The target is a transmembrane protein from Herbaspirillum, or possibly one domain of it. The site considered here combines loops and short strands from both ends of the chain with one face of a helix.

Target sequence: MKPSRLFIHPTLPERKVRHGFNWGALTLSTLWAFSEELLPQAGRLFAAEVAAKLLCTFDSPVTWSLALMLTLAKALYCGWRGNDWIVQSLTAKGYRLV

The binder is an antibody Fv, with its heavy (HC) and light (LC) chains each numbered sequentially. Residues without a chain label belong to the target.

Starting design: VH: EVQLQESGAELMKPGASVKISCKATGYTFDTFGIEWIKQRPGHSLEWIGEIITDPGIVYYNEKVKGKVTFTADASSNTAYMQLSSLTSEDSAVYYCARETKDNIYWGQGTTLTVSS VL: DIELTQSPATLSVTPGDSVSLSCRASQSVRNFLHWYQQKSHESPRLLIKYVSTLASGIPSRFSGSGSGTDFTLSINSVETEDFGVYFCQQLYKYPGTFGGGTKLDIK

Predicted complex (target, then binder):
Amino acid sequence: MKPSRLFIHPTLPERKVRHGFNWGALTLSTLWAFSEELLPQAGRLFAAEVAAKLLCTFDSPVTWSLALMLTLAKALYCGWRGNDWIVQSLTAKGYRLV
Amino acid sequence: EVQLQESGAELMKPGASVKISCKATGYTFDTFGIEWIKQRPGHSLEWIGEIITDPGIVYYNEKVKGKVTFTADASSNTAYMQLSSLTSEDSAVYYCARETKDNIYWGQGTTLTVSS
Amino acid sequence: DIELTQSPATLSVTPGDSVSLSCRASQSVRNFLHWYQQKSHESPRLLIKYVSTLASGIPSRFSGSGSGTDFTLSINSVETEDFGVYFCQQLYKYPGTFGGGTKLDIK
Repeated sequence: MKPSRLFIHPTLPERKVRHGFNWGALTLSTLWAFSEELLPQAGRLFAAEVAAKLLCTFDSPVTWSLALMLTLAKALYCGWRGNDWIVQSLTAKGYRLV
Repeated sequence: EVQLQESGAELMKPGASVKISCKATGYTFDTFGIEWIKQRPGHSLEWIGEIITDPGIVYYNEKVKGKVTFTADASSNTAYMQLSSLTSEDSAVYYCARETKDNIYWGQGTTLTVSS
Repeated sequence: DIELTQSPATLSVTPGDSVSLSCRASQSVRNFLHWYQQKSHESPRLLIKYVSTLASGIPSRFSGSGSGTDFTLSINSVETEDFGVYFCQQLYKYPGTFGGGTKLDIK
């Protein structure tokens, strides 16, 4: 297992960011993004959730299948990109990788 | 102890491209951030940019965007900076730097000379 | 870009003197300021991290103070090995800009 990446800040607590897949981001998606203060990503995820819900309002197997695929793609995307988004957010806040 | 070894001095013609390396030792290679700094003779230090190897994020100074490309090779613990379309303004010493909790370590510098 | 203005440009002193070097930022950089020393034909060396924290291996005669826009590097009882150029760098916003430098010369 690779060691976590350590980010330091002169006035804020240290943060550790794991490598690889973020299981919390996979399972909690938009809530996870808000909890991590990833507001641009949270907005995009919320829009995808709205789109999936709108697809579900059509009474069709095709639109239900599209809604499912969108939801699964969103969750996988969050899981794969989640830790990278945290790193980008930390560097924007003045954290430095050590 | 972290040590940064840069590639040797380069003499290049205008319009060519060059790739400067910065090898890190004394550190686990899985993830590192390398900053690149330029110093022209008689001038101050100029921040060029930074690469964070995992997730492969690069930050460039707007003034050098399009001239500079950062890459890294995890298997060799080496970061690279490629400069393209060289001009006499690119003649400088180029440093790489690595931050740790207690210090910031610098490479020895790579002198680049661009002349016709 | 955040501009850093260092003053004086050159400072001539006798070993044993105490000196202060100034770095002024064009906008607040909070505590995100480092001080470096560069001797002739050498790489820069970190002296002070985040305004006032000495880097490992740096003698206690060096100290830093300030916040926001005005920062000072102080050298108590300058030694012959301290002559060179001193730079400040802000890391509050990209790009992490450097000051123009202050050259510390022997009188």

All structures and binding effects here, however plausible, are computed rather than measured.

## Candidate 1

HC Y27->T + HC D54->S + LC Y50->V alters CDR-H1, CDR-H2 and CDR-L2 of the starting design, which has no reliable placement on the target and so no assignable contacts. The predicted binding verdict is unfavorable. The candidate is also unplaced, leaving the decline unexplained.

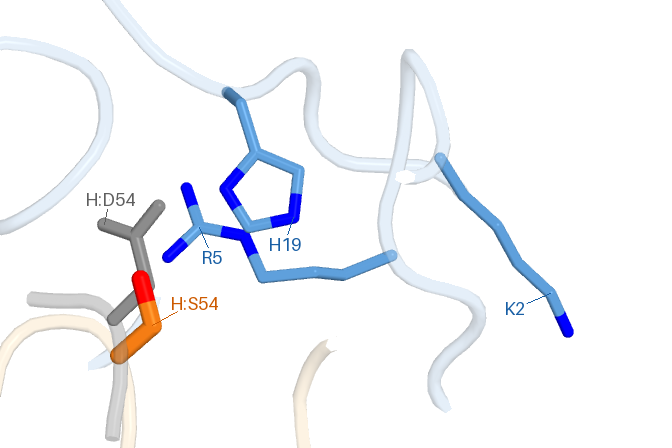
HC D54->S is shown with K2, R5 and H19, with the old side chain gray, the new one orange and target residues blue. Each close-up shows one of several predicted models, with close polar atoms joined by dashes; only those that persist from model to model count as bonds in the text.

## Candidate 2

HC I52->H + HC Y59->N + HC R98->F + HC E99->W changes CDR-H2 and CDR-H3, again with no known contacts. Modeling suggests that this loosens binding versus the starting design. No dependable pose emerges to show why.

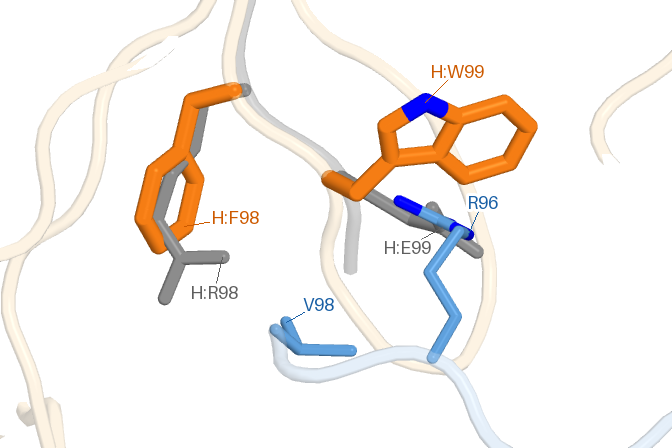
HC E99->W and HC R98->F are shown with R96 and V98, the old binder laid onto the new pose.

## Candidate 3

HC P55->H + HC E99->W puts aromatic rings into the same loops of the unplaced starting design. The complex is predicted to form less readily. Its pose remains uncertain, and the starting design stays the running best.

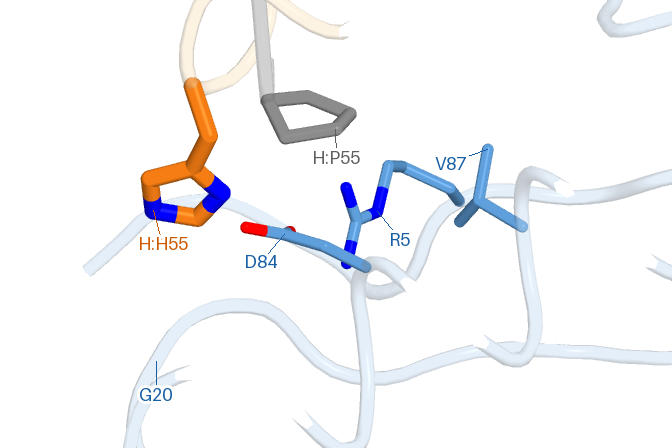
HC P55->H is shown with R5, G20, D84 and V87.

## Candidate 4

HC D30->E + HC T31->S + HC E99->V + LC Y94->R alters CDR-H1 and both third CDRs, still without contacts to go on. Taken together, these appear to favor binding strongly in the model, and all carry forward.

A definite pose emerges. HC E30 forms a salt bridge with K2, while HC S31 hydrogen-bonds to the P3 backbone and H19. HC V99 grazes L97 and V98. LC R94 bonds to the Y95 backbone, despite lying near the similarly charged R96. Glutamate's reach and serine's compactness plausibly suit the target's N-terminal segment, though no replacement can be credited alone.

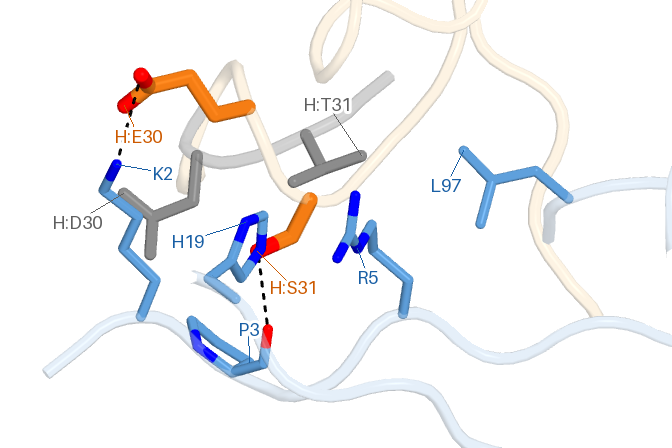
HC T31->S and HC D30->E are shown with K2, P3, R5, H19 and L97.

## Candidate 5

In HC E30->D + HC S31->D + HC I52->F + LC R30->G, the first two replace the partners of K2, P3 and H19. HC I52 rests against T91 and L97, and LC R30 against T11. The predicted verdict is strongly unfavorable. The pose becomes unreliable, perhaps because so many contacts are disturbed at once.

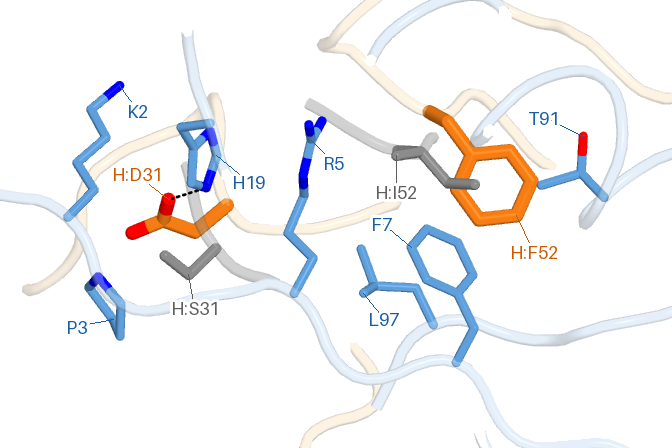
HC S31->D and HC I52->F are shown with K2, P3, R5, F7, H19, T91 and L97.

## Candidate 6

HC S31->V + HC V99->F + LC Y92->P + LC R94->G replaces the hydrogen-bonding serine and arginine, the valine grazing L97 and V98, and a tyrosine against P10. The modeled complex suggests looser binding.

HC V31 touches K2, R5 and H19, HC F99 meets R96, and LC P92 keeps P10 while adding a backbone bond to R96. However, LC G94 only brushes R96, and the K2 salt bridge passes from HC E30 to HC D54. The gains probably cannot offset the lost serine and arginine hydrogen bonds.

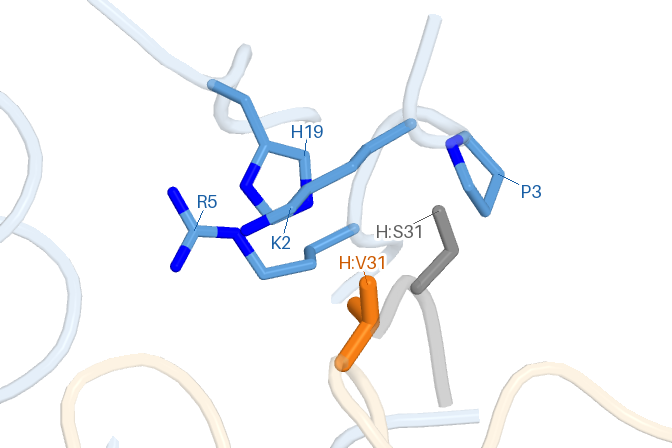
HC S31->V is shown with K2, P3, R5 and H19.

## Candidate 7

HC I57->L + HC I104->S + LC G96->Y changes an isoleucine against V87 and Q88, plus two residues without steady contacts. The complex is predicted to form more readily, making this the running best.

HC L57 extends its helix contact to T91, and LC Y96 lies against R96, while HC S104 stays uninvolved. Nearby, HC I52 gains F7. R96 trades its salt bridge with HC E35 for a hydrogen bond from LC Y50 and is no longer close to LC R94. Fuller packing and less repulsion may explain the gain.

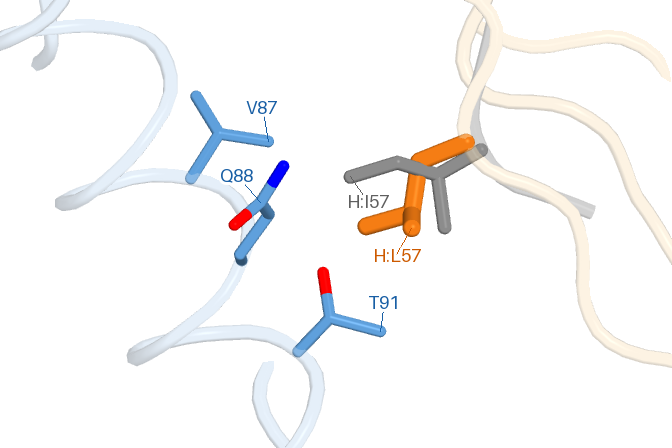
HC I57->L is shown with V87, Q88 and T91.

## Candidate 8

HC S31->H + HC T100->L + LC Y96->F replaces the partner of P3 and H19, a threonine brushing V98, and the tyrosine against R96. The set appears to disfavor binding strongly in the model.

HC L100 and LC F96 preserve their predecessors' contacts. HC H31 touches P3 without the serine's hydrogen bonds, and HC T28 loses K2 and P3. The bulkier ring may push CDR-H1 out of position.

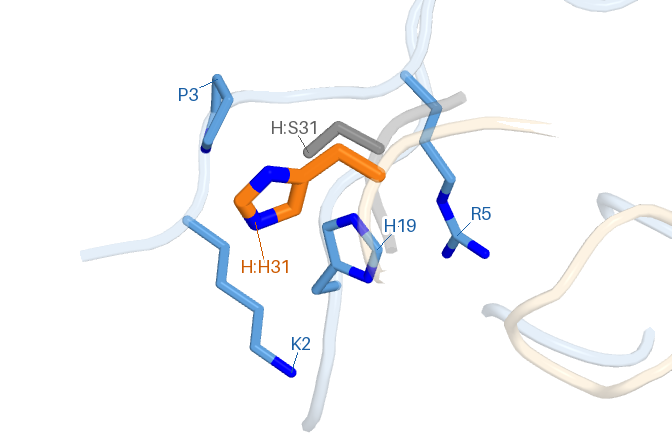
HC S31->H is shown with K2, P3, R5 and H19.

## Candidate 9

HC S31->Y + HC P55->D + HC V99->T + LC F32->H changes the same serine, a proline against D84 and V87, a valine skimming R96 to V98, and a phenylalanine against P10. The computed verdict is strongly unfavorable. No trustworthy pose remains. Crowding at P3 and a new acid near D84 are possible causes.

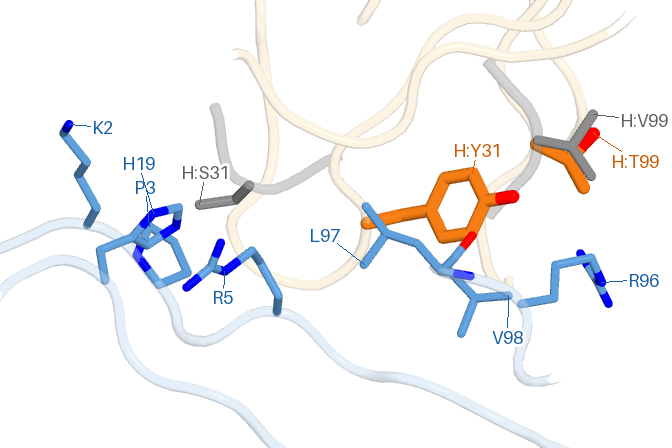
HC S31->Y and HC V99->T are shown with K2, P3, R5, H19, R96, L97 and V98, the variant laid onto the earlier design's pose.

## Candidate 10

HC E50->F + HC T53->V replaces two CDR-H2 residues with no steady target contact. The model suggests tighter binding, and both carry forward.

HC F50 settles against T91, while HC V53 makes no lasting contact. LC R94 adds a bond to the T91 backbone and touches G94, although LC Y50 loses its bond to R96. Exchanging an idle charge for a ring probably improves the fit against the helix end.

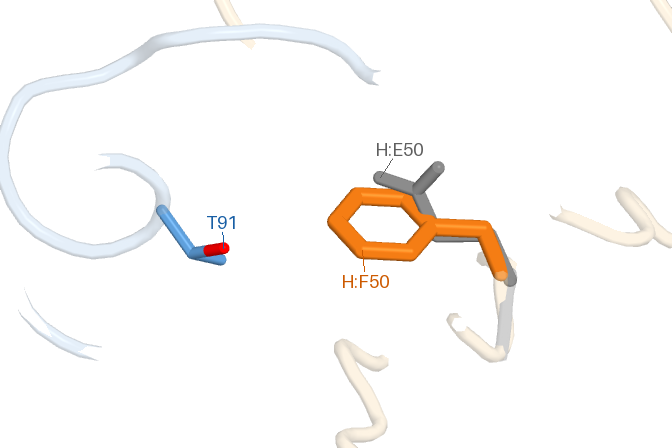
HC E50->F is shown with T91.

## Candidate 11

HC E30->D + HC S31->H + HC K101->F replaces the partners of K2, P3 and H19, and a lysine that pairs with E14 and touches V98. The complex is predicted to form far less readily.

HC D30 only grazes H19, HC H31 keeps just P3, and HC F101 keeps just V98. HC T28 again loses K2 and P3. Stripping away these salt bridges and hydrogen bonds likely accounts for the drop.

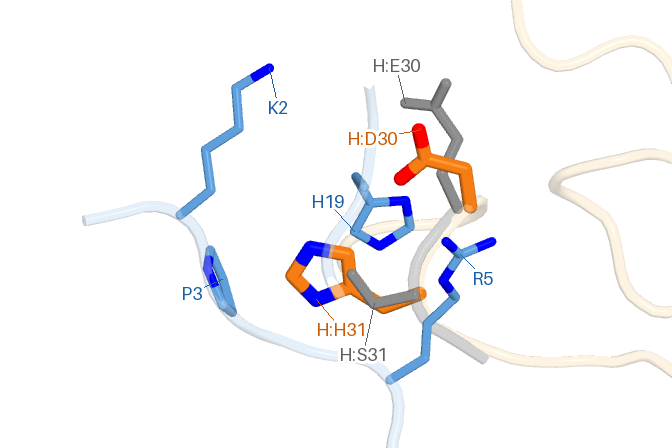
HC S31->H and HC E30->D are shown with K2, P3, R5 and H19.

## Candidate 12

HC P55->R + LC R94->S replaces the proline against D84 and V87 and the arginine bonded to the T91 and Y95 backbones. The pair appears to disfavor binding strongly in the model.

HC R55 gains a salt bridge with D84 but gives up V87, as does HC I52. HC D54 loses its backbone bond to R5, and LC S94, probably too short, has no steady contact. The new charge pair seems poor compensation.

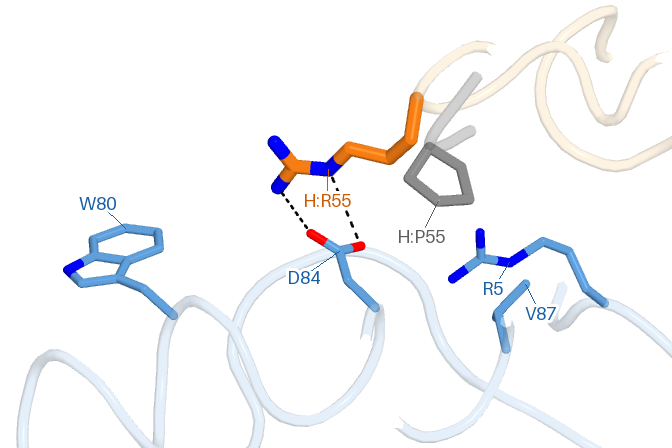
HC P55->R is shown with R5, W80, D84 and V87.

## Candidate 13

HC S31->D + HC F50->Y + LC L91->E + LC R94->F changes the serine at P3 and H19, the ring against T91, a leucine against R96, and the backbone-binding arginine. The predicted verdict is strongly unfavorable.

HC D31 keeps only the H19 bond, HC Y50 skims T91 and Y95, and LC F94 keeps only G94. LC E91 brushes P10, leaving R96 to pair with HC E35, while HC E30 loses K2. Lost bonds to the target backbone are again a likely contributor.

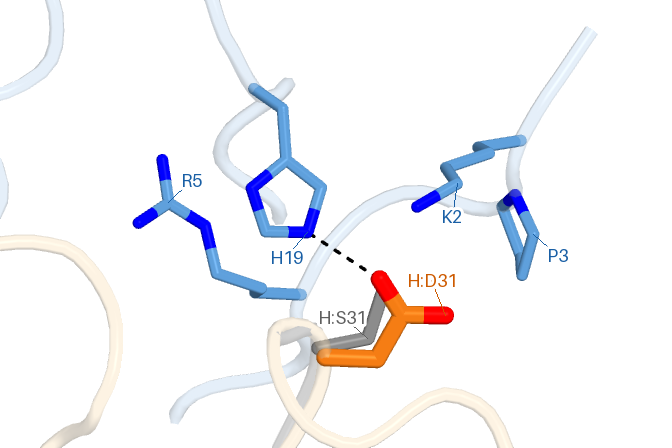
HC S31->D is shown with K2, P3, R5 and H19.

## Candidate 14

HC D54->H + HC L57->W replaces an aspartate that pairs with R5 and bonds to H19, though close to the acidic D84, and the leucine against V87, Q88 and T91. The modeled complex suggests looser binding.

HC H54 keeps the backbone bond to R5 and bonds to D84, but loses the salt bridge and H19. HC W57 trades V87 for A92. CDR-H1 loses its K2 packing by HC E30 and its P3 hydrogen bond. Relieving repulsion at D84 may be worth less than these losses.

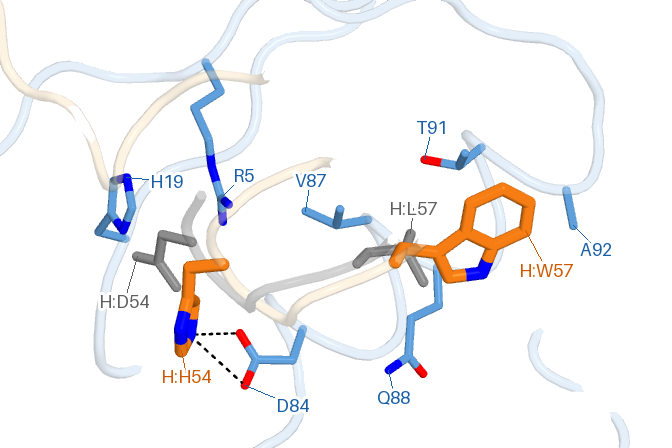
HC D54->H and HC L57->W are shown with R5, H19, D84, V87, Q88, T91 and A92.

## Candidate 15

HC S31->F + HC D54->L + LC L91->V replaces the polar partners of P3, R5 and H19 and shortens the leucine against R96. The complex is predicted to form less readily.

HC F31 lies against P3 and H19, HC L54 retains only the backbone bond to R5, and LC V91 merely grazes R96. HC F32 gains R5 and L97, and HC E35 pairs with R96, but HC T28 and HC E30 lose K2. Nonpolar contact seems an inadequate substitute in this polar patch.

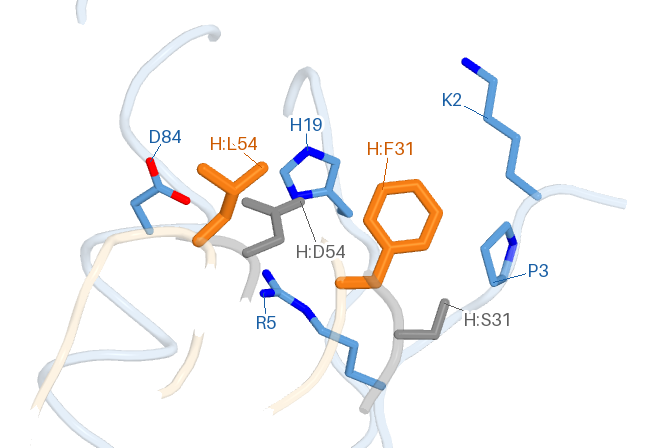
HC S31->F and HC D54->L are shown with K2, P3, R5, H19 and D84.

## What the predictions favor

The overall best is candidate 10, which also carries the replacements of candidates 4 and 7. It has a confidently modeled interface and is predicted to bind far better than the start.

Final design: VH: EVQLQESGAELMKPGASVKISCKATGYTFESFGIEWIKQRPGHSLEWIGFIIVDPGLVYYNEKVKGKVTFTADASSNTAYMQLSSLTSEDSAVYYCARVTKDNSYWGQGTTLTVSS VL: DIELTQSPATLSVTPGDSVSLSCRASQSVRNFLHWYQQKSHESPRLLIKYVSTLASGIPSRFSGSGSGTDFTLSINSVETEDFGVYFCQQLYKRPYTFGGGTKLDIK

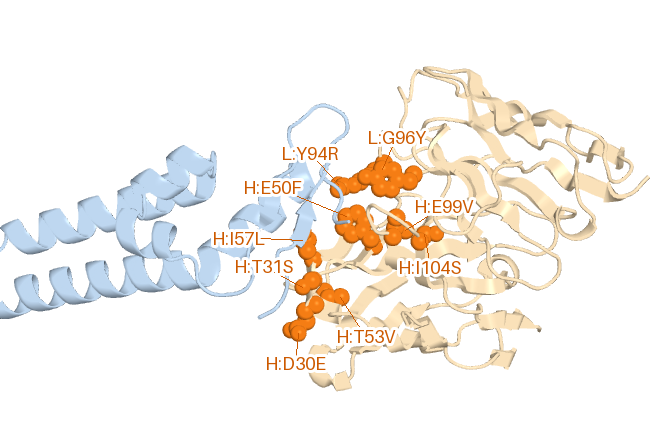
The whole final complex is shown, target pale blue and binder pale orange, with side chains that differ from the start as orange spheres.

Every replacement comes in a group, so individual preferences are inferences. At the polar patch of K2, P3, R5 and H19, the predictions favor a long acid at HC E30, a small hydroxyl at HC S31 and a carboxylate at HC D54. Along the helix, they favor nonpolar side chains at HC F50, HC I52, HC P55 and HC L57, covering V87 to T91.

LC R94 supplies a long hydrogen-bond donor for the T91 and Y95 backbones, and HC K101 a positive charge for E14. LC L91 and LC Y96 cover R96, while the rings of LC F32 and LC Y92 cover P10.

The predictions argue against bulk or charge in place of HC S31, shortening HC E30, removing LC R94, and trading established polar bonds for extra packing. Positions without steady contacts look like the safer places to add nonpolar surface.